# Editing an antibody Fv against an Escherichia MarR family transcriptional regulator

The target is a MarR family transcriptional regulator from Escherichia: MISKAWNVKLNSPIQKLVLMALAEKADNKGRVHDASRKEVAAMCELPVHTVHDAFAALMDKGFVCRLDAFSDVYVVMLPEG

The starting Fv, numbered sequentially along its heavy and light chains: VH: EVQLEQSGAELMKPGASVKISCKATGYNSDFDIAEWIKQRPGHSLEWIGEIDLEDSDTYYNEKVKGKVTFTADASSNTAYMQLSSLTSEDSAVYYCARHIDTNTYWGQGTTLTVSS VL: DIELTQSPATLSVTPGDSVSLSCRASQSVLDALHWYQQKSHESPRLLIKYATQLMSGIPSRFSGSGSGTDFTLSINSVETEDFGVYFCQQMAQKPYTFGGGTKLDIK

This is the structural model for those sequences.
């Protein structure tokens, strides 16, 4: 996950940093079970709403999605290299 | 549609305290951060601090520590800012800005006048 | 605290002119730089967030560029409704400071 995440072109250092934090937390299937905005903000040393906005942007770009509508489990979606 | 309403203008004496409210309606989101901004006439905007409406977690600009207290009522979607020990330097327009989901909304401002 | 320096302080233009407003940070704010327009007796209006992202409902003649320490708000073909004061704000590090503003006046 980490190596592929470094290759993603986002044109945003904030979105890249948040993607890297999610990739670090992801399991071998790309699932992030504890994607708390506050925990990710602490990892990135960014404000919580900045991380919240970055999540939304990554989801709009297709690099992150929810596993289902009723869970807080997210999936990191990286292109095949 | 999100609408913000701040409480009305206040005329206060030095040494008093005042509480300004900022109510939001027309949204359905768990992510809501209220920020407070001061603007004195002819001056730029000064960030005072913020409160998370979900858990009442707060952050104050060090320059206003001891002057300002934030509270929130999540059930009514209302954020409050209390200013204590008012002086003429507290005379300003105070804005509430709400970061709701990924959008930012600004209240109409509350004018505070402190005069002897 | 991160200091934001806006230049010029005042810019006088004729409608139809294209203009660029500068905001420079005292240290990197990454792309966490937002632009506001404030007209007389009104609250600020968010134009651009994260340096380049135009907000819904804002005319496409507005655009933003830059990252790190140097940022630019551009208005292509200024219209009469664009006159007012423009502020930048950084939200990389608390306190979330504002620049001193650039006043856009009709010439």
């Amino acid at each position: 996950m980490i190596s592929k995440a470094w290759n993603v072109k986002l044109n945003s250092p904030i979105q890249k940093l948040v993607l890297m934090a999610l990739a670090e937390k992801a399991d071998n299937k790309g699932r992030v079970h504890d994607a708390s905005r506050k925990e990710v903000a602490a990892m990135c040393e960014l404000p919580v709403h900045t991380v919240h906005d970055a999540f939304a942007a990554l989801m709009d770009k297709g690099f992150v999605c929810r596993l289902d509508a009723f869970s807080d489990v997210y999936v990191v979606m990286l292109p095949e290299g | 549609e999100v609408q913000l309403e701040q409480s009305g203008a206040e005329l206060m004496k030095p040494g008093a305290s005042v509480k300004i409210s900022c109510k939001a309606t027309g949204y359905n989101s768990d992510f809501d951060i209220a920020e407070w901004i001061k603007q004195r006439p002819g001056h730029s905007l000064e960030w005072i601090g913020e409160i998370d409406l979900e858990d009442s977690d707060t952050y104050y600009n060090e320059k206003v520590k001891g002057k300002v207290t934030f509270t929130a009522d999540a059930s009514s979607n209302t954020a409050y800012m209390q200013l204590s020990s008012l002086t003429s330097e507290d005379s300003a327009v105070y804005y509430c800005a709400r970061h709701i989901d990924t959008n930012t909304y600004w209240g109409q401002g509350t004018t505070l006048t402190v005069s002897s | 605290d991160i200091e934001l320096t806006q230049s010029p302080a005042t810019l006088s233009v004729t409608p139809g002119d294209s203009v660029s407003l500068s905001c420079r940070a005292s240290q990197s704010v990454l792309d966490a730089l937002h632009w506001y327009q404030q007209k007389s007796h009104e609250s600020p209006r968010l134009l651009i967030k994260y340096a380049t992202q135009l907000m819904s409902g804002i005319p496409s003649r507005f655009s933003g560029s830059g990252s790190g320490t140097d940022f630019t708000l551009s208005i292509n073909s200024v219209e009469t409704e664009d006159f007012g004061v423009y502020f930048c704000q950084q939200m990389a590090q608390k306190p979330y400071t504002f620049g001193g503003g650039t006043k856009l006046d009709i010439k």

Every structure and binding outcome here is computed, and none is measured.

## The heavy-chain acids and light CDR3

Round 1 tries heavy D55→Y + heavy D101→Q, replacing a salt bridge to target K38 and hydrogen bonds to target H52. The variant is expected to be a weaker binder than the start, which is retained. It cannot be placed reliably, so blaming those polar contacts is only an inference.

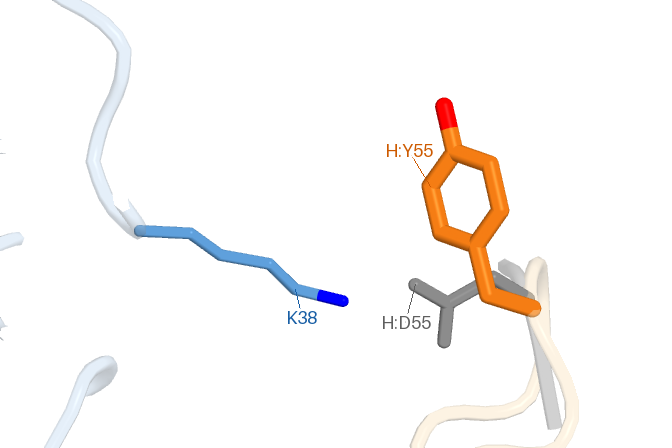
Heavy D55→Y near target K38, overlaid on the earlier pose, with the old side chain gray, the new one orange and the target blue. Only one of the repeated predictions is pictured each time, with dashes for its possible hydrogen bonds; only those that persist from model to model count as bonds in the text.

In round 2, light A92→F + light Y96→L changes an alanine grazing target P47 and a tyrosine resting against target P47 and H49. A much stronger binder is expected, and both edits carry forward. Light F92 reaches target L46, while light L96 makes only slight contact. Light M91 gains a backbone hydrogen bond to target T50, and heavy H99 meets target H49. Added hydrophobic burial and reduced crowding may both contribute.

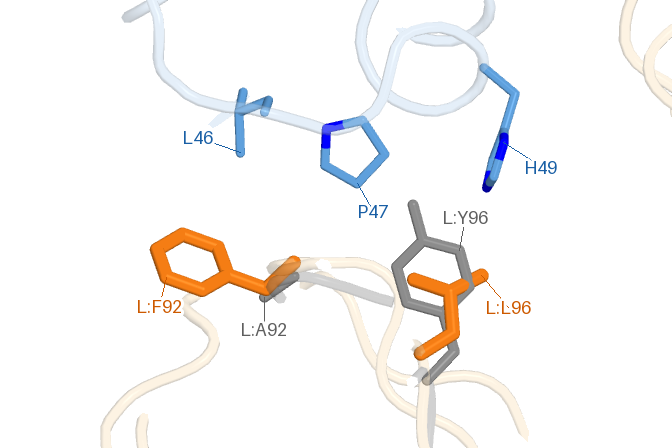
Light A92→F + light Y96→L beside target L46, P47 and H49.

## Around target I14, V48 and D53

Round 3 makes light L30→N + light Y50→D. The leucine lies against target P13 and I14; the tyrosine covers target T50 and hydrogen-bonds to D53. Compared with the best design so far, this is expected to be a much weaker binder. No dependable pose emerges, but a carboxylate beside target D53 would plausibly be repelled.

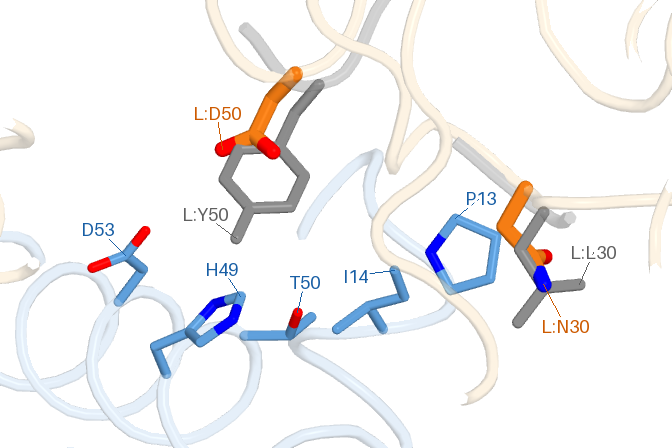
Light L30→N + light Y50→D with target P13, I14, T50 and D53.

Round 4, heavy F31→M + light Y50→W, changes that same tyrosine and a phenylalanine contacting target V48, H49 and H52. The prediction is a much weaker binder. The tryptophan spreads onto target I14, Q15 and A54 but lacks the D53 hydrogen bond, and the methionine meets target R37 and H52. Heavy D101 loses its bond to target H52, and light F92 leaves target L46. New hydrogen bonds to target H49 apparently cannot compensate.

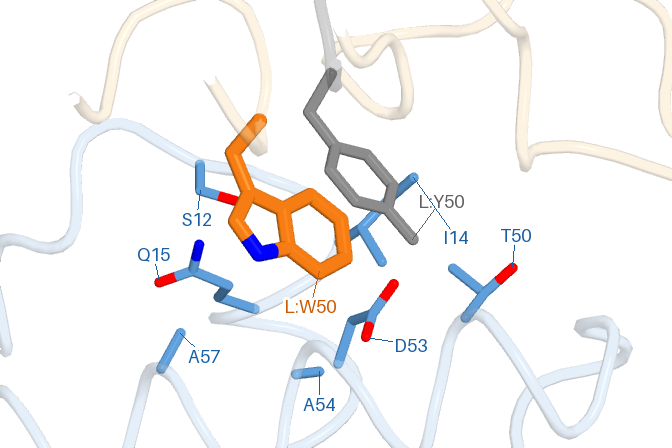
Light Y50→W among target I14, Q15, T50, D53 and A54.

Heavy I33→V + light F92→L, in round 5, trims side chains touching target V48 and L46, respectively. This design is expected to be a weaker binder. The leucine still reaches target L46, but the valine only brushes V48, suggesting less buried hydrophobic surface.

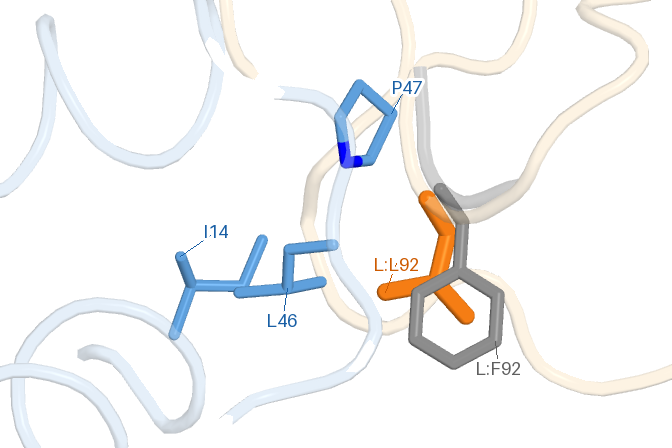
Light F92→L near target I14, L46 and P47.

Round 6 brings heavy E50→T + heavy D57→W. The glutamate skims target H49, and the aspartate pairs with target K38. A much weaker binder is expected. The threonine finds no lasting partner, the tryptophan lies against target K38 and V48, and heavy D101 loses its bond to target H52. Bulk seems a poor substitute for a charge pair here.

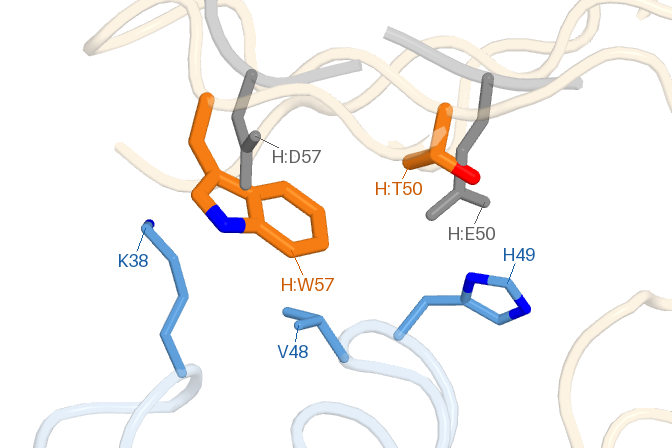
Heavy E50→T + heavy D57→W with target K38, V48 and H49.

In round 7, heavy E35→D + light L30→F alters a marginal contact with target H49 and the packing against target P13 and I14. The variant is expected to bind about as well, and neither edit is kept. Both new residues reproduce the old contacts, while light D31 slips off target P13, so the larger ring seems to offer little.

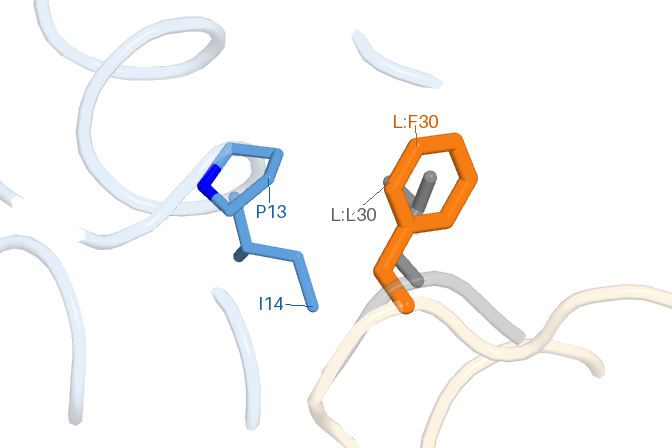
Light L30→F beside target P13 and I14.

Round 8 tests light Y50→G + light L96→K, replacing the ring over target T50 and D53 and a leucine just reaching target P47 and H49. The result is predicted to be a weaker binder. Glycine makes no consistent contact, although the lysine meets target P47 and light D31 gains contacts at target S12 and I14. Losing the tyrosine's packing and hydrogen bond is a likely cost.

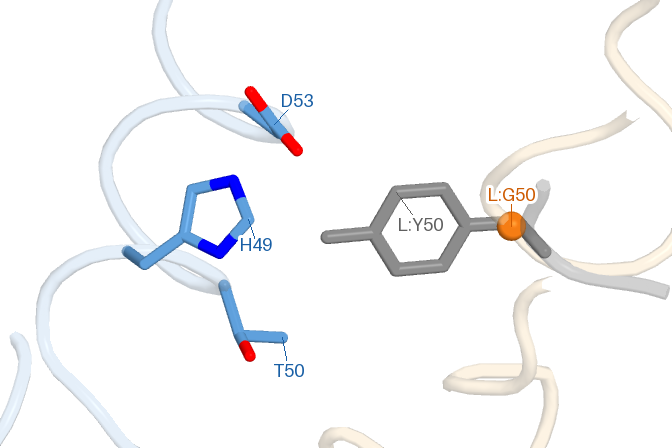
Light Y50→G with target H49, T50 and D53.

## The target stretch from L46 to H52

Round 9, heavy I33→A + light F92→Q, returns to the side chains against target V48 and L46. It is expected to give a much weaker binder. The pose is uncertain, but together with round 5 this suggests that hydrophobic bulk matters at one or both positions.

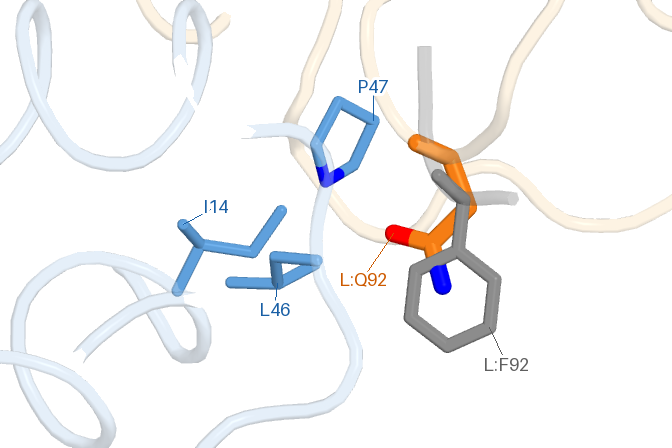
Light F92→Q near target I14, L46 and P47.

Light A32→L + light Q93→K, in round 10, changes residues that only graze target I14 and P47, respectively. The expectation is a much weaker binder. The leucine contacts target I14 and T50, while the lysine has no steady partner. Light L30 and D31 lose contacts around target S12 and P13, as though the added bulk displaces its own loop.

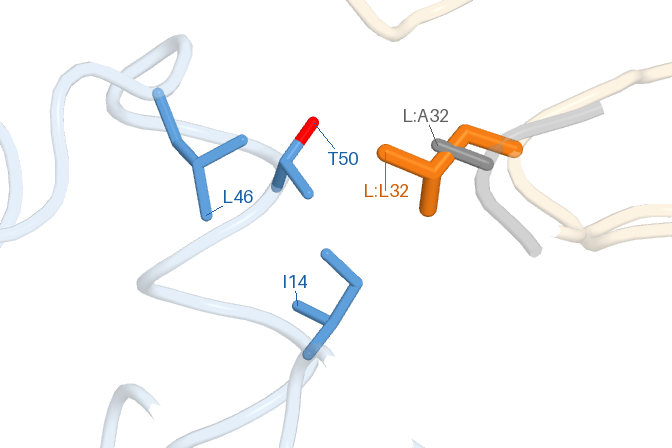
Light A32→L among target I14, L46 and T50.

Round 11 combines heavy D101→Q + light F92→Y, at the hydrogen bond to target H52 and the contact with target L46. This variant is expected to be a weaker binder. The glutamine's link to target H52 is a backbone hydrogen bond, and the tyrosine stays on L46. Either the altered bond or a hydroxyl near nonpolar surface could be responsible.

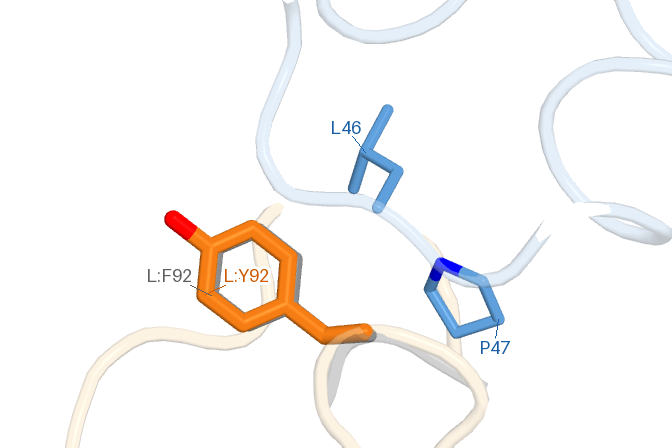
Light F92→Y beside target L46 and P47.

In round 12, heavy F31→Y + heavy D55→F changes the ring against target V48, H49 and H52 and an acid paired with target K38. A much weaker binder is predicted. With no trustworthy pose, contacts cannot explain it, though round 1 also removes this acid.

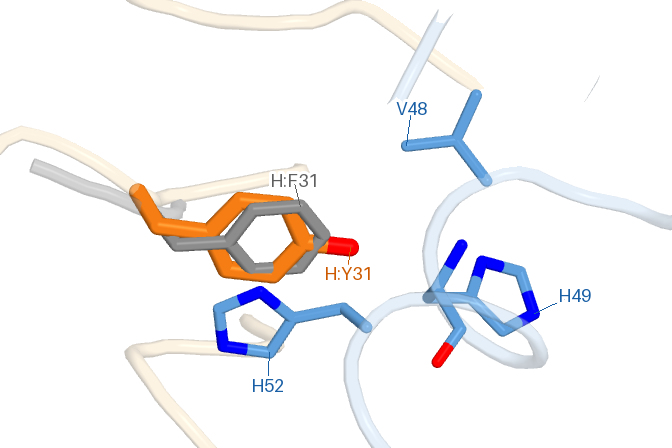
Heavy F31→Y with target V48, H49 and H52.

Round 13 makes light M91→V + light K94→V. The methionine touches target H49 and has a backbone hydrogen bond to T50; the lysine rests on target P47. The design is expected to be a much stronger binder and becomes the best design so far. Both valines preserve those contacts, but the pose shifts. Heavy F31 leaves target V48 and H49 for F55, heavy D52 trades target K38 for R37, and heavy D30 gains target R66 and F70. The compact side chains may let the whole Fv settle differently.

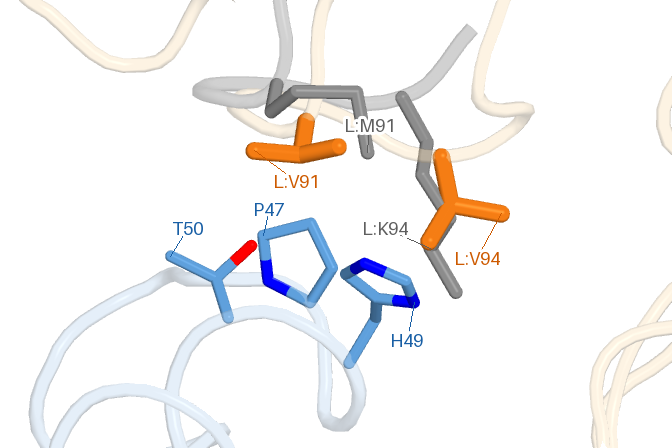
Light M91→V + light K94→V beside target P47, H49 and T50.

## Target R37, R66 and the H49 helix

Round 14 tries heavy D52→Q + light F92→V, at the salt bridge to target R37 and the ring on target L46. A weaker binder is expected. Both replacements make only glancing contact, and the pose moves, taking heavy D30 off target R66 and F70. One or both original residues probably stabilize the shifted arrangement.

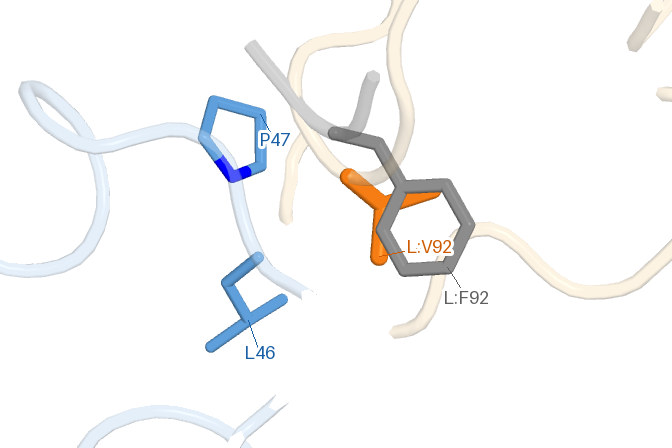
Light F92→V near target L46 and P47.

In round 15, heavy D101→I + light H34→R replaces an aspartate now just brushing target A56 and a histidine skimming target H49 and D53. This is expected to be a much weaker binder. Yet the isoleucine sits against target A56, and the arginine bonds to target H49 and pairs with D53. Losses elsewhere may outweigh the gains: heavy F31 leaves target A56, heavy E54 loses its bond to target Y74, and light Y50 leaves target T50.

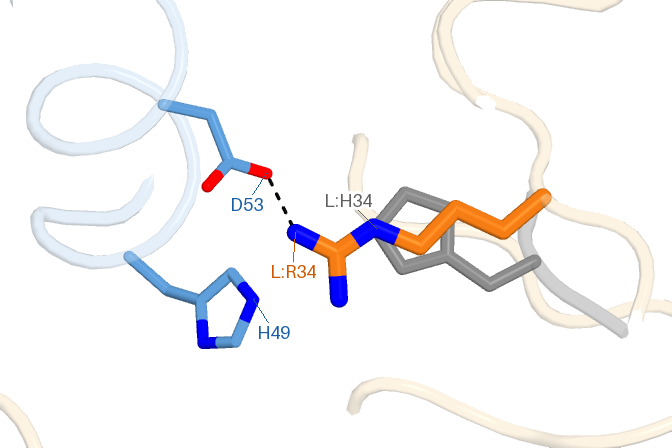
Light H34→R with target H49 and D53.

Heavy D30→T + heavy D57→T follows in round 16. The first aspartate pairs with target R66 and touches F70, while the second now hardly reaches target K38. The prediction is a weaker binder. Heavy T30 keeps only a hydrogen bond to target R66, heavy T57 leans on target K38, and contacts with target Y74 and D60 are lost. Giving up the charge pair plausibly contributes.

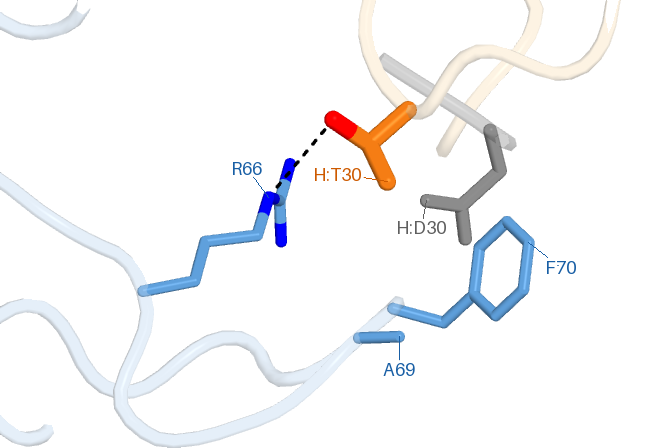
Heavy D30→T near target R66, A69 and F70.

Round 17, heavy N28→T + light V91→M, changes an asparagine grazing target F70 and the valine at target H49 and T50. The variant is expected to be a much weaker binder. The threonine makes no stable contact and the methionine keeps the local ones, but heavy F31 returns to target V48 and H49, and heavy D52 to target K38. This reversal suggests that light V91 favors the shifted pose, although the accompanying edit prevents a clean assignment.

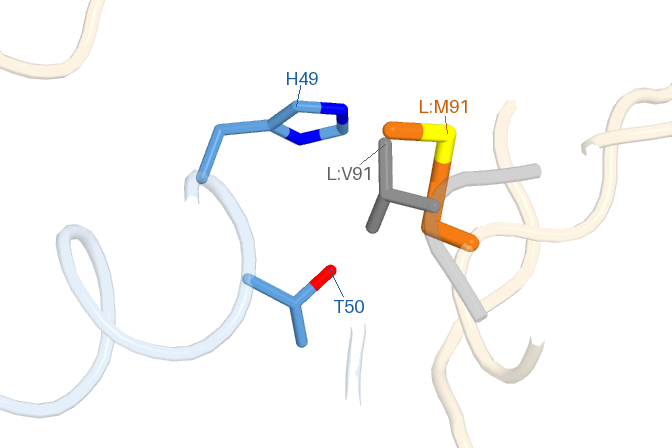
Light V91→M beside target H49 and T50.

## The whole interface

The overall best comes from round 13 and carries light M91→V + light A92→F + light K94→V + light Y96→L. Its interface is confidently modelled, and it is expected to be a much stronger binder than the start.

Its sequence: VH: EVQLEQSGAELMKPGASVKISCKATGYNSDFDIAEWIKQRPGHSLEWIGEIDLEDSDTYYNEKVKGKVTFTADASSNTAYMQLSSLTSEDSAVYYCARHIDTNTYWGQGTTLTVSS VL: DIELTQSPATLSVTPGDSVSLSCRASQSVLDALHWYQQKSHESPRLLIKYATQLMSGIPSRFSGSGSGTDFTLSINSVETEDFGVYFCQQVFQVPLTFGGGTKLDIK

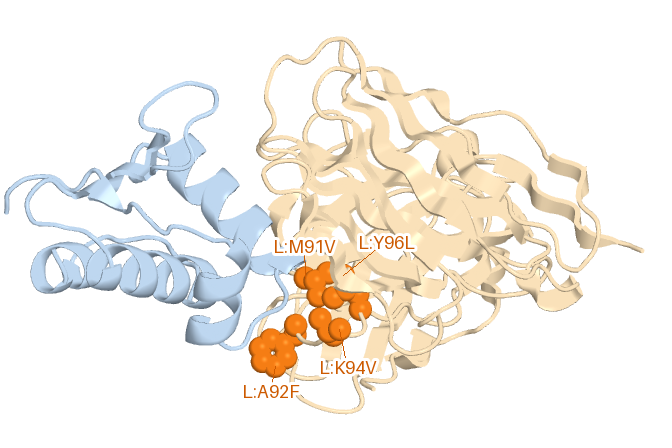
The final complex, with the target pale blue, the binder pale orange and side chains that differ from the start as orange spheres.

On the light chain, the predictions favor hydrophobic residues along target L46, P47 and H49: phenylalanine at 92, with smaller aliphatic side chains at 91, 94 and 96. They also favor light Y50, which both packs and hydrogen-bonds at target D53.

On the heavy chain, they favor F31 against target H52, F55, A56 and M59, E50 bonded to target H49, and acids at 30, 52 and 54 facing target R37 and R66.

Because the edits come in pairs, these individual preferences remain inferences. The predictions argue against neutralizing the acids that face basic target residues, replacing those aromatic rings, or enlarging light A32 and H34, where new local contacts come with losses elsewhere.